# A minibinder against holo-[acyl-carrier-protein] synthase

The binder covers a surface of holo-[acyl-carrier-protein] synthase, from an Armatimonadota bacterium, made of helices, a short stretch of strand and a loop. Aromatic side chains lie there among charged ones, many of them arginines. The 75-residue binder meets this surface with three strands and a loop. All structures and binding outcomes here come from computation, and none has been measured.

Target sequence: MICGIGTDILEIERMRSFLERGQRFVDRLFTRREQELASGKGDAAAFFAGRFAAKEAIAKALGPPLGWHEVEILADYSGRPVAVLHGRAARAGEGARVLVSISHSRSHAVAMAVVERC

Starting binder: DIEEIGRELYREYIASLGITEDDVRAVRIDYIPLNDDDDYEEILIIIQLRYEKGGEIYYARLEEPVRRRRRRRRR

A model of the two together, with the target as the first chain:
């Protein structure tokens, strides 16, 4: 049963401007594993904008406010985004599947999330 | 302090949306360090809202970098 849905959108150039301000921003919002995934991509700003939007979409789909590291967006073997929940987010998502999809244009990243309980 | 700046920014932001505190259903304010040195620090304030207007639910987000001079401290 689908019990939550969320979407979010972010300008890639907005993300790029924050990334240029230094590593502290990156460390606060993204886990080590997410940062390692970014190093294998061509445009880090687009990659991180997508992850940012995904974390936001998941928070909206789950309901309660969530910490940035409590929602981790990794990849499966085919490169599709996979949400991994920790802490309060894990408790909010207990007994549920969280599905996420990310897309972008040259200028924007968008994500959607669906929460499904069996 | 930075939390006081964040609260003032929040008040300005909801006013710019044409709403009041009574319309806000959820709010989160994050304070994320960017750069700093001995004289200045820069903090990104992220405000995320869920609010009701005209019977409908809306989401809004503001990202505002704030730069301020470091205060002197006792040693």
């Amino acid at each position: 049963m689908i019990c939550g849905i969320g979407t979010d959108i972010l300008e890639i150039e907005r993300m790029r401007s924050f990334l240029e301000r230094g590593q502290r921003f990156v460390d606060r919002l993204f886990t080590r594993r997410e940062q390692e995934l970014a190093s294998g991509k061509g445009d880090a700003a687009a990659f991180f904008a997508g992850r940012f939007a995904a974390k936001e979409a998941i928070a909206k789909a789950l309901g309660p406010p969530l910490g940035w590291h409590e929602v981790e967006i990794l990849a499966d073997y085919s490169g599709r985004p996979v949400a991994v929940l920790h802490g309060r987010a894990a408790r909010a998502g207990e007994g549920a599947r969280v599905l996420v999809s990310i897309s972008h244009s040259r200028s924007h990243a968008v994500a959607m999330a669906v929460v499904e309980r069996c | 302090d930075i939390e006081e700046i964040g609260r003032e920014l929040y008040r300005e932001y909801i006013a710019s949306l044409g709403i009041t505190e009574d319309d806000v259903r959820a709010v989160r304010i994050d304070y994320i360090p960017l750069n700093d040195d001995d004289d200045y620090e820069e903090i990104l304030i992220i405000i995320q809202l869920r609010y009701e207007k005209g019977g409908e639910i809306y989401y809004a987000r503001l990202e505002e970098p704030v730069r301020r001079r470091r205060r002197r401290r006792r040693r």

Each mutant is made from the parent sequence, the best design so far, and compared with it. Mutations always refer to the binder.

## The binder's strands and loop

I46Q+P65V ranks lower than the starting design. The binder's Ile46, on strand 2, rests against target Trp68, while its Pro65, on strand 3, only grazes target Arg14, Phe18 and Arg21. The mutant cannot be placed reliably on the target. A polar glutamine may be a poor partner for the indole ring.

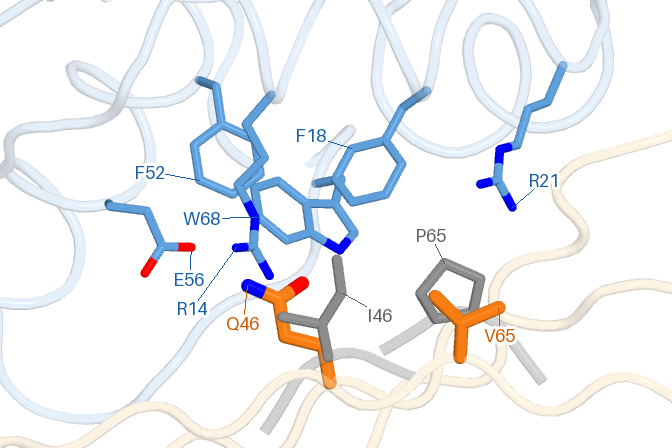
I46Q+P65V near target Arg14, Phe18, Arg21 and Trp68, with old side chains in gray, new ones in orange and target residues in blue. The close-ups each come from a single predicted structure, whose polar contacts are dashed; only those that persist from model to model count as bonds in the text.

D30T+E63N also ranks worse. In the parent, Asp30 on strand 1 hydrogen-bonds to target Trp68, and Glu63 on strand 3 holds target Arg14 through a salt bridge and a backbone hydrogen bond. Both carboxylates are removed and no convincing complex emerges, so either change could be responsible.

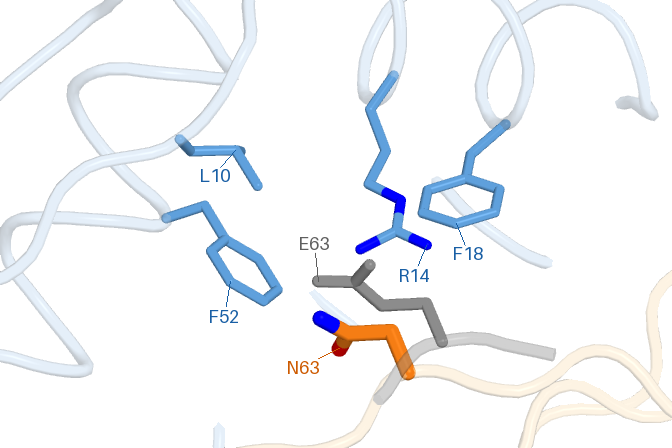
E63N with target Leu10, Arg14, Phe18 and Phe52.

With D36E+R50G, the modelled interaction gets weaker. The binder's loop residue Asp36 forms a salt bridge with target Arg24, and Arg50 on strand 2 just reaches target Gly63. Glutamate keeps the charge, while glycine may loosen the strand, but the mutant's placement is too uncertain to tell.

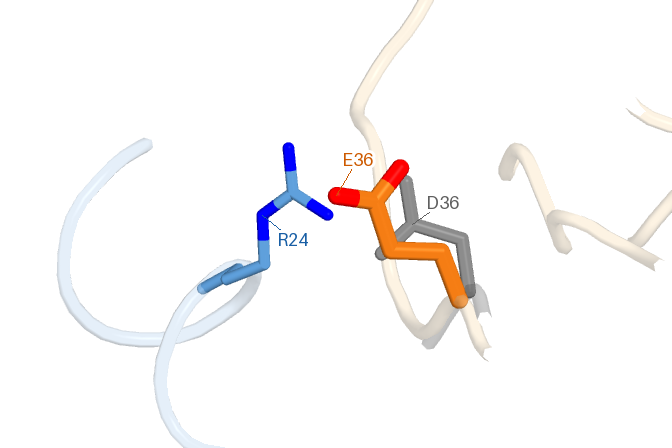
D36E beside target Arg24, with the mutant overlaid on the parent's position.

N35R+Q48R ranks far higher. Asn35 in the binder's loop hardly meets target Arg21, whereas Arg35 lies against it and makes a backbone-to-backbone hydrogen bond. On strand 2, Gln48 only brushes target Glu56 and Trp68. Arg48 forms a salt bridge with Glu56, packs against target Pro65 and Trp68, and hydrogen-bonds to the backbone of target Leu66.

Arginine's long stem and charged tip seem well matched to this mix of rings and oxygen atoms, though the two mutations share the credit. This mutant becomes the parent sequence.

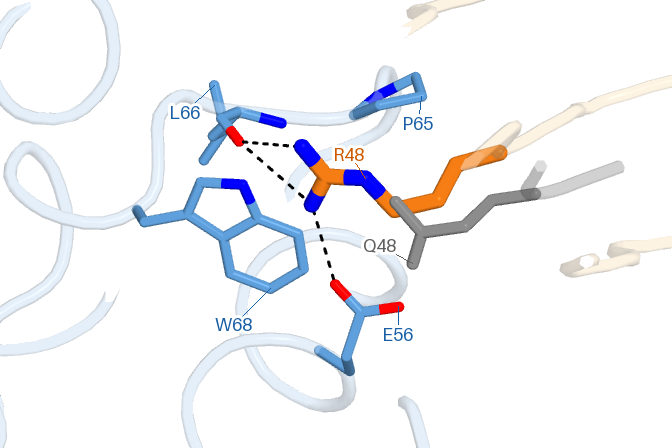
Q48R among target Glu56, Pro65, Leu66 and Trp68.

## Around target Arg21, Phe25 and Trp68

Y31F+P33A+I46T ranks lower. On strand 1, Tyr31 makes a backbone hydrogen bond to target Arg28, but Phe31 keeps no lasting contact. Pro33 sits against target Arg24, which the smaller Ala33 scarcely reaches. Thr46 still packs against target Trp68. Phenylalanine has the same backbone as tyrosine, so the lost bond suggests that the strand shifts.

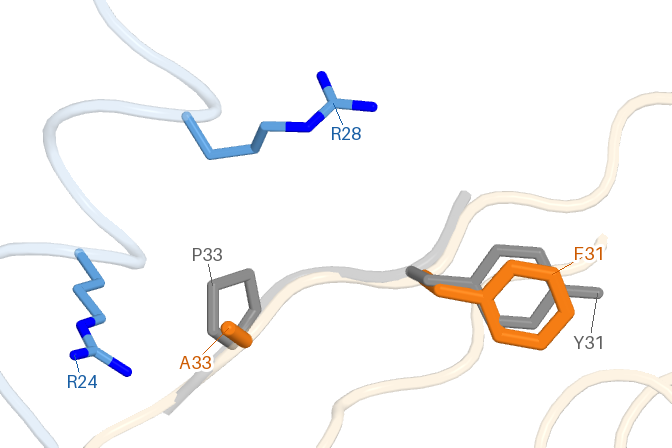
P33A and Y31F with target Arg24 and Arg28.

The modelled interaction gets much weaker with D30S+E42A. The parent's Asp30 both hydrogen-bonds to and leans on target Trp68, and Glu42 on strand 2 pairs with target Arg21. Shortening both side chains may remove support at two separate places, and no dependable binding position is found.

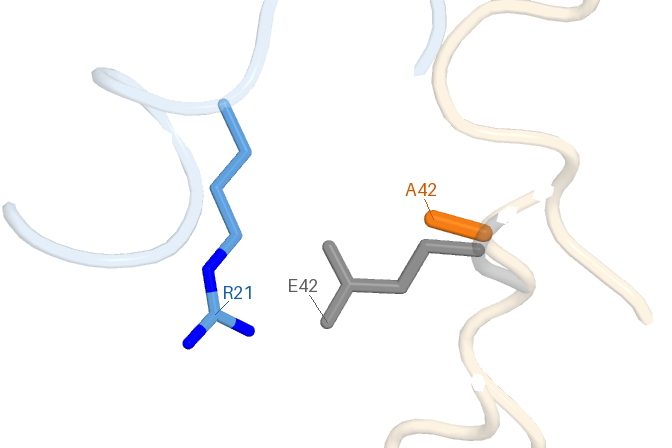
E42A beside target Arg21, with the mutant overlaid on the parent's position.

D30S+E42R+L44F ranks far worse too. The mutant again gives up Asp30, puts a positive charge where Glu42 faces target Arg21, and enlarges Leu44, which sits on strand 2 against target Phe18 and Phe25. Repulsion and crowding are both plausible, but there is no trustworthy complex in which to check them.

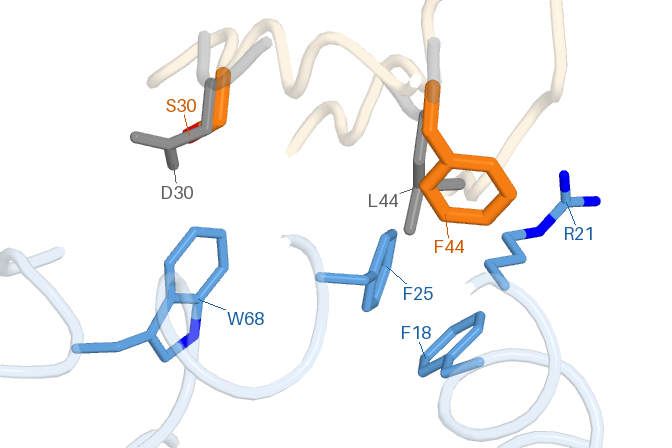
L44F and D30S with target Phe18, Arg21, Phe25 and Trp68.

L44V+R48W ranks much lower. The shorter Val44 keeps target Phe18 but loses Phe25. Trp48 retains packing with target Pro65, without arginine's contacts to Glu56, Leu66 and Trp68. The binder's Arg28 takes over the salt bridge to Glu56 and the hydrogen bond to Leu66, which evidently does not make up for the changes.

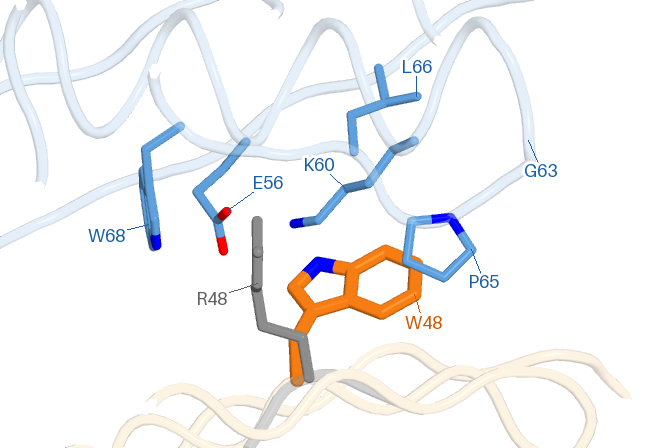
R48W with target Glu56, Pro65, Leu66 and Trp68.

L34Q+D36H, both in the binder's loop, weakens the modelled interaction. Leu34 lies against target Arg21 and Phe25, while Gln34 keeps only Arg21. His36 hydrogen-bonds to target Arg24 in place of Asp36's salt bridge. Less nonpolar cover and the loss of a charge pair could each contribute.

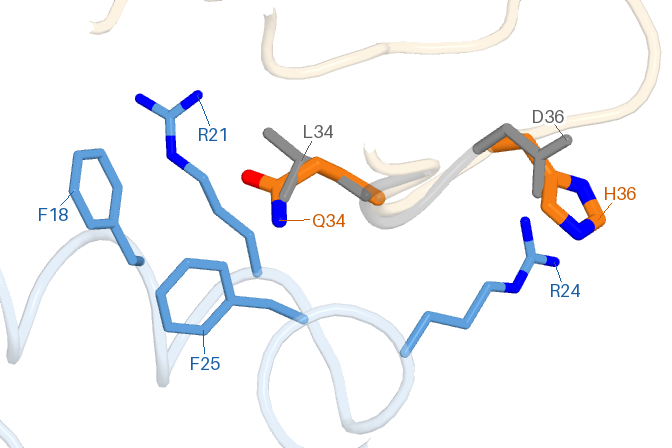
L34Q+D36H with target Phe18, Arg21, Arg24 and Phe25.

## Around target Glu56 and Arg14

R48E+Y59I ranks far below the parent. Position 48 now carries the same charge as target Glu56, its former partner. Strand 3 also loses Tyr59, which lies along target Lys60 and hydrogen-bonds to its backbone. The complex is poorly defined, and charge repulsion is one likely reason.

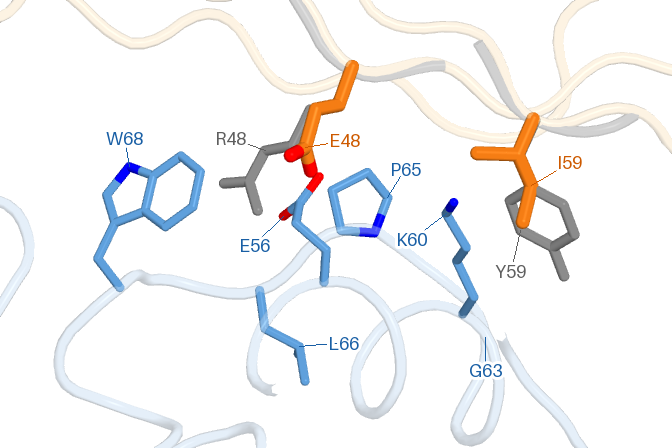
R48E+Y59I near target Glu56, Lys60, Pro65 and Trp68, with the mutant overlaid on the parent's position.

For Y31D+R48Y+E63K, the modelled interaction is much weaker. The mutant replaces Tyr31 beside target Arg28, removes the charge that pairs with target Glu56, and puts a lysine by target Arg14. It finds no clear place on the target, and the effects of the three mutations cannot be separated.

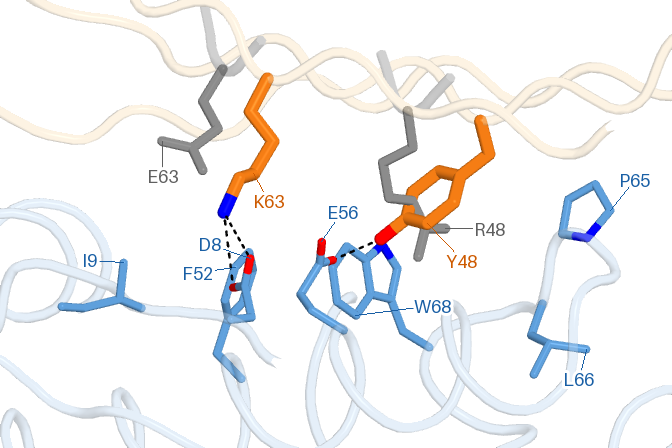
R48Y and E63K with target Asp8, Phe52, Glu56 and Trp68.

L44R+E63H ranks far worse. A charged arginine replaces the leucine against target Phe18 and Phe25, probably at a high cost in burial, and histidine replaces the glutamate paired with target Arg14. The prediction again settles on no reliable arrangement.

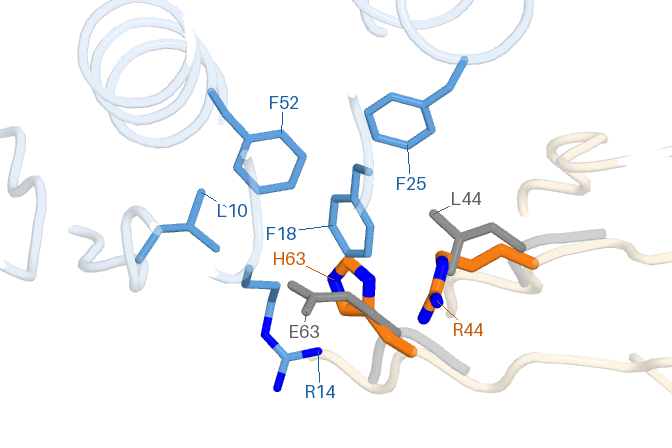
L44R+E63H with target Arg14, Phe18, Phe25 and Phe52.

R48Y+Y59W also ranks much lower. Tyr48 packs against target Lys60 and gives up Arg48's contacts with target Glu56, Pro65, Leu66 and Trp68. Trp59 stays against Lys60 but loses the hydrogen bond to its backbone. The binder's Arg28 again reaches Glu56, suggesting that this salt bridge alone cannot replace what Arg48 does.

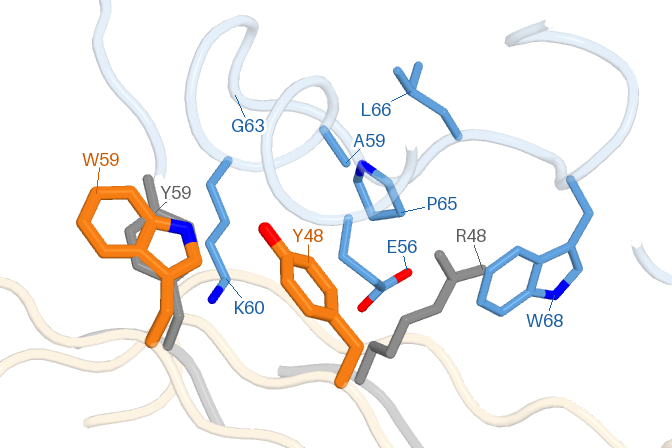
R48Y+Y59W with target Glu56, Lys60, Pro65 and Trp68.

With R28M+E63M, the modelled interaction gets stronger. The binder's Arg28, on strand 1, packs against target Pro65 and Leu66 but sits near the like-charged target Arg88. Met28 keeps the packing without the charge. Met63 gives up the salt bridge to target Arg14, keeps the backbone hydrogen bond, and gains packing against target Phe18 and Phe52.

A flexible, nonpolar side chain may suit those rings better than the asparagine, lysine or histidine tried earlier, although relief of repulsion could also explain the gain. Both methionines enter the parent sequence.

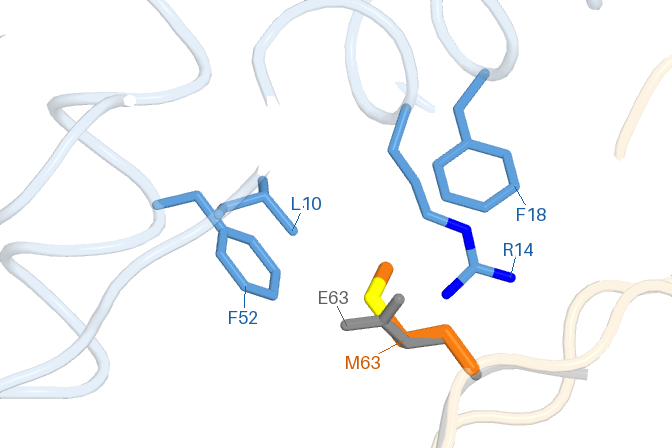
E63M with target Leu10, Arg14, Phe18 and Phe52.

E42Q+R48V ranks far lower. Neutral Gln42 loses the salt bridge to target Arg21 and only skims that residue. Val48 makes a faint contact with target Glu56 and appears too short to reach target Pro65, Leu66 and Trp68. Elsewhere, the binder's Tyr31 and Leu34 lose their backbone hydrogen bonds to the target.

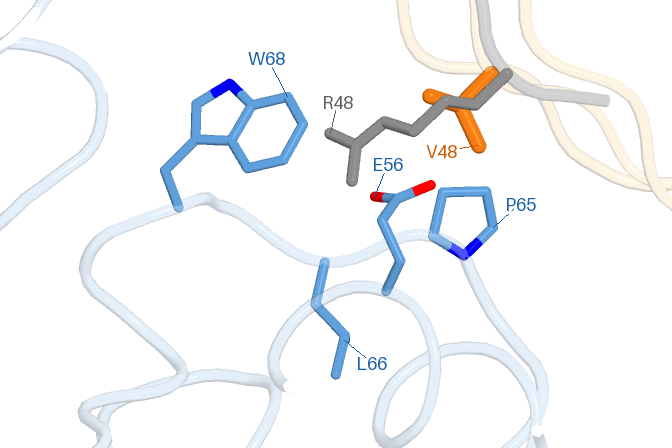
R48V with target Glu56, Pro65, Leu66 and Trp68.

## The margins and the target's Phe18 and Gly63

I43T+E56R+P65V ranks higher and becomes the parent sequence. Binder positions 43, on strand 2, and 56, on strand 3, have no lasting target contact before or after. Val65 just grazes target Phe18, where proline grazed Arg14 and Arg21. The contacts do not explain the gain. P65V also appeared in a lower-ranking mutant with I46Q, so its own effect is unclear.

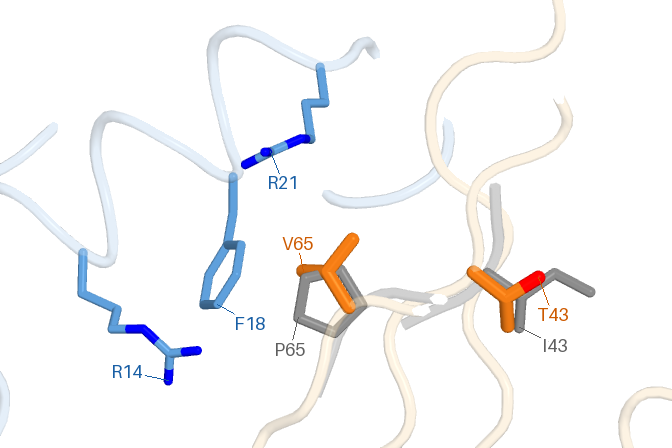
P65V and I43T with target Arg14, Phe18 and Arg21.

M28L+Y31K+L44W ranks worse. Leu28 packs against target Pro65 and Leu66 as methionine does, but Lys31 loses the backbone hydrogen bond to target Arg28. Trp44 keeps target Phe18 and Phe25 and adds Leu29, while the binder's Ile32 loses Leu29 and Pro33 loses target Arg24. The large ring may displace strand 1, or the lysine may be unwelcome beside an arginine.

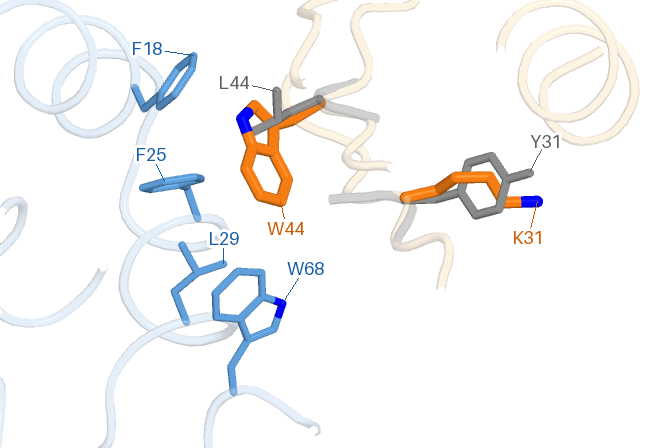
L44W and Y31K with target Phe18, Phe25, Leu29 and Trp68.

E42V+R50N strengthens the modelled interaction. Val42 gives up the salt bridge to target Arg21, but the binder's Asp37 now forms one. Where Arg50 only brushes target Gly63, Asn50 hydrogen-bonds to its backbone and nestles against it and target Pro64. The binder's Ala26 also gains packing with target Pro65, and Tyr59 gains a hydrogen bond to target Glu56.

A compact amide seems to fit the target's exposed loop backbone, though neither mutation is tested alone. Both are kept.

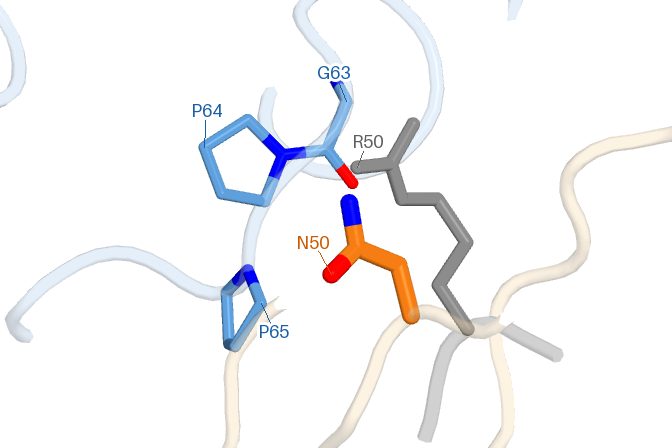
R50N with target Gly63, Pro64 and Pro65.

## The whole interface

This last mutant is the best overall and ranks far higher than the start, with a confidently predicted interface. It carries R28M+N35R+E42V+I43T+Q48R+R50N+E56R+E63M+P65V.

Final binder: DIEEIGRELYREYIASLGITEDDVRAVMIDYIPLRDDDDYEVTLIIIRLNYEKGGRIYYARLMEVVRRRRRRRRR

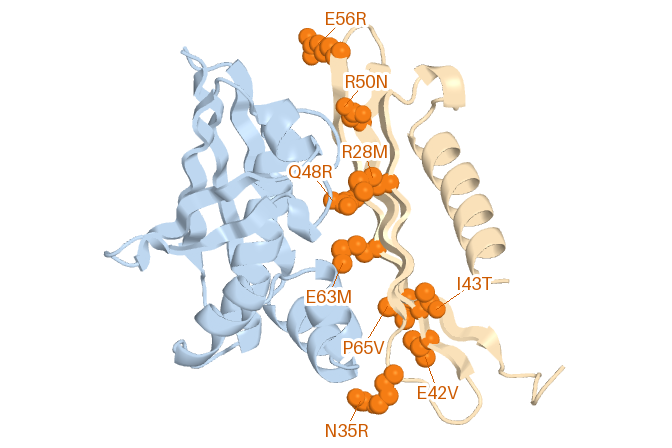
The final complex, with the target in pale blue, the binder in pale orange and side chains that differ from the start as orange spheres.

The predictions most consistently favor arginine at binder position 48, where it joins target Glu56 to Pro65, Leu66 and Trp68. Every mutant that replaces it with an aromatic, acidic or small residue ranks far lower, though each carries other mutations too. Nearby, the favored design has Met28 and Asn50 on the target's loop, Asp30 and Ile46 against Trp68, and Tyr59 along Glu56 and Lys60. The binder's Arg61, never varied, pairs with target Asp8 and Glu56.

Over the target's phenylalanines, the predictions favor medium-sized nonpolar side chains: Ile32 on Phe25, Leu44 on Phe18 and Phe25, and Met63 on Phe18 and Phe52. Along target Arg21, Arg24 and Arg28, they favor keeping Tyr31, Pro33, Leu34 and Asp36, with Arg35 making backbone hydrogen bonds. Glu42 can be spared in a design where Asp37 pairs with Arg21.

The changes to avoid, judging from these combined mutations, are a smaller, bulkier or charged residue at position 44, loss of the carboxylate at 30, and a lysine at 31 or 63 facing the target's arginines.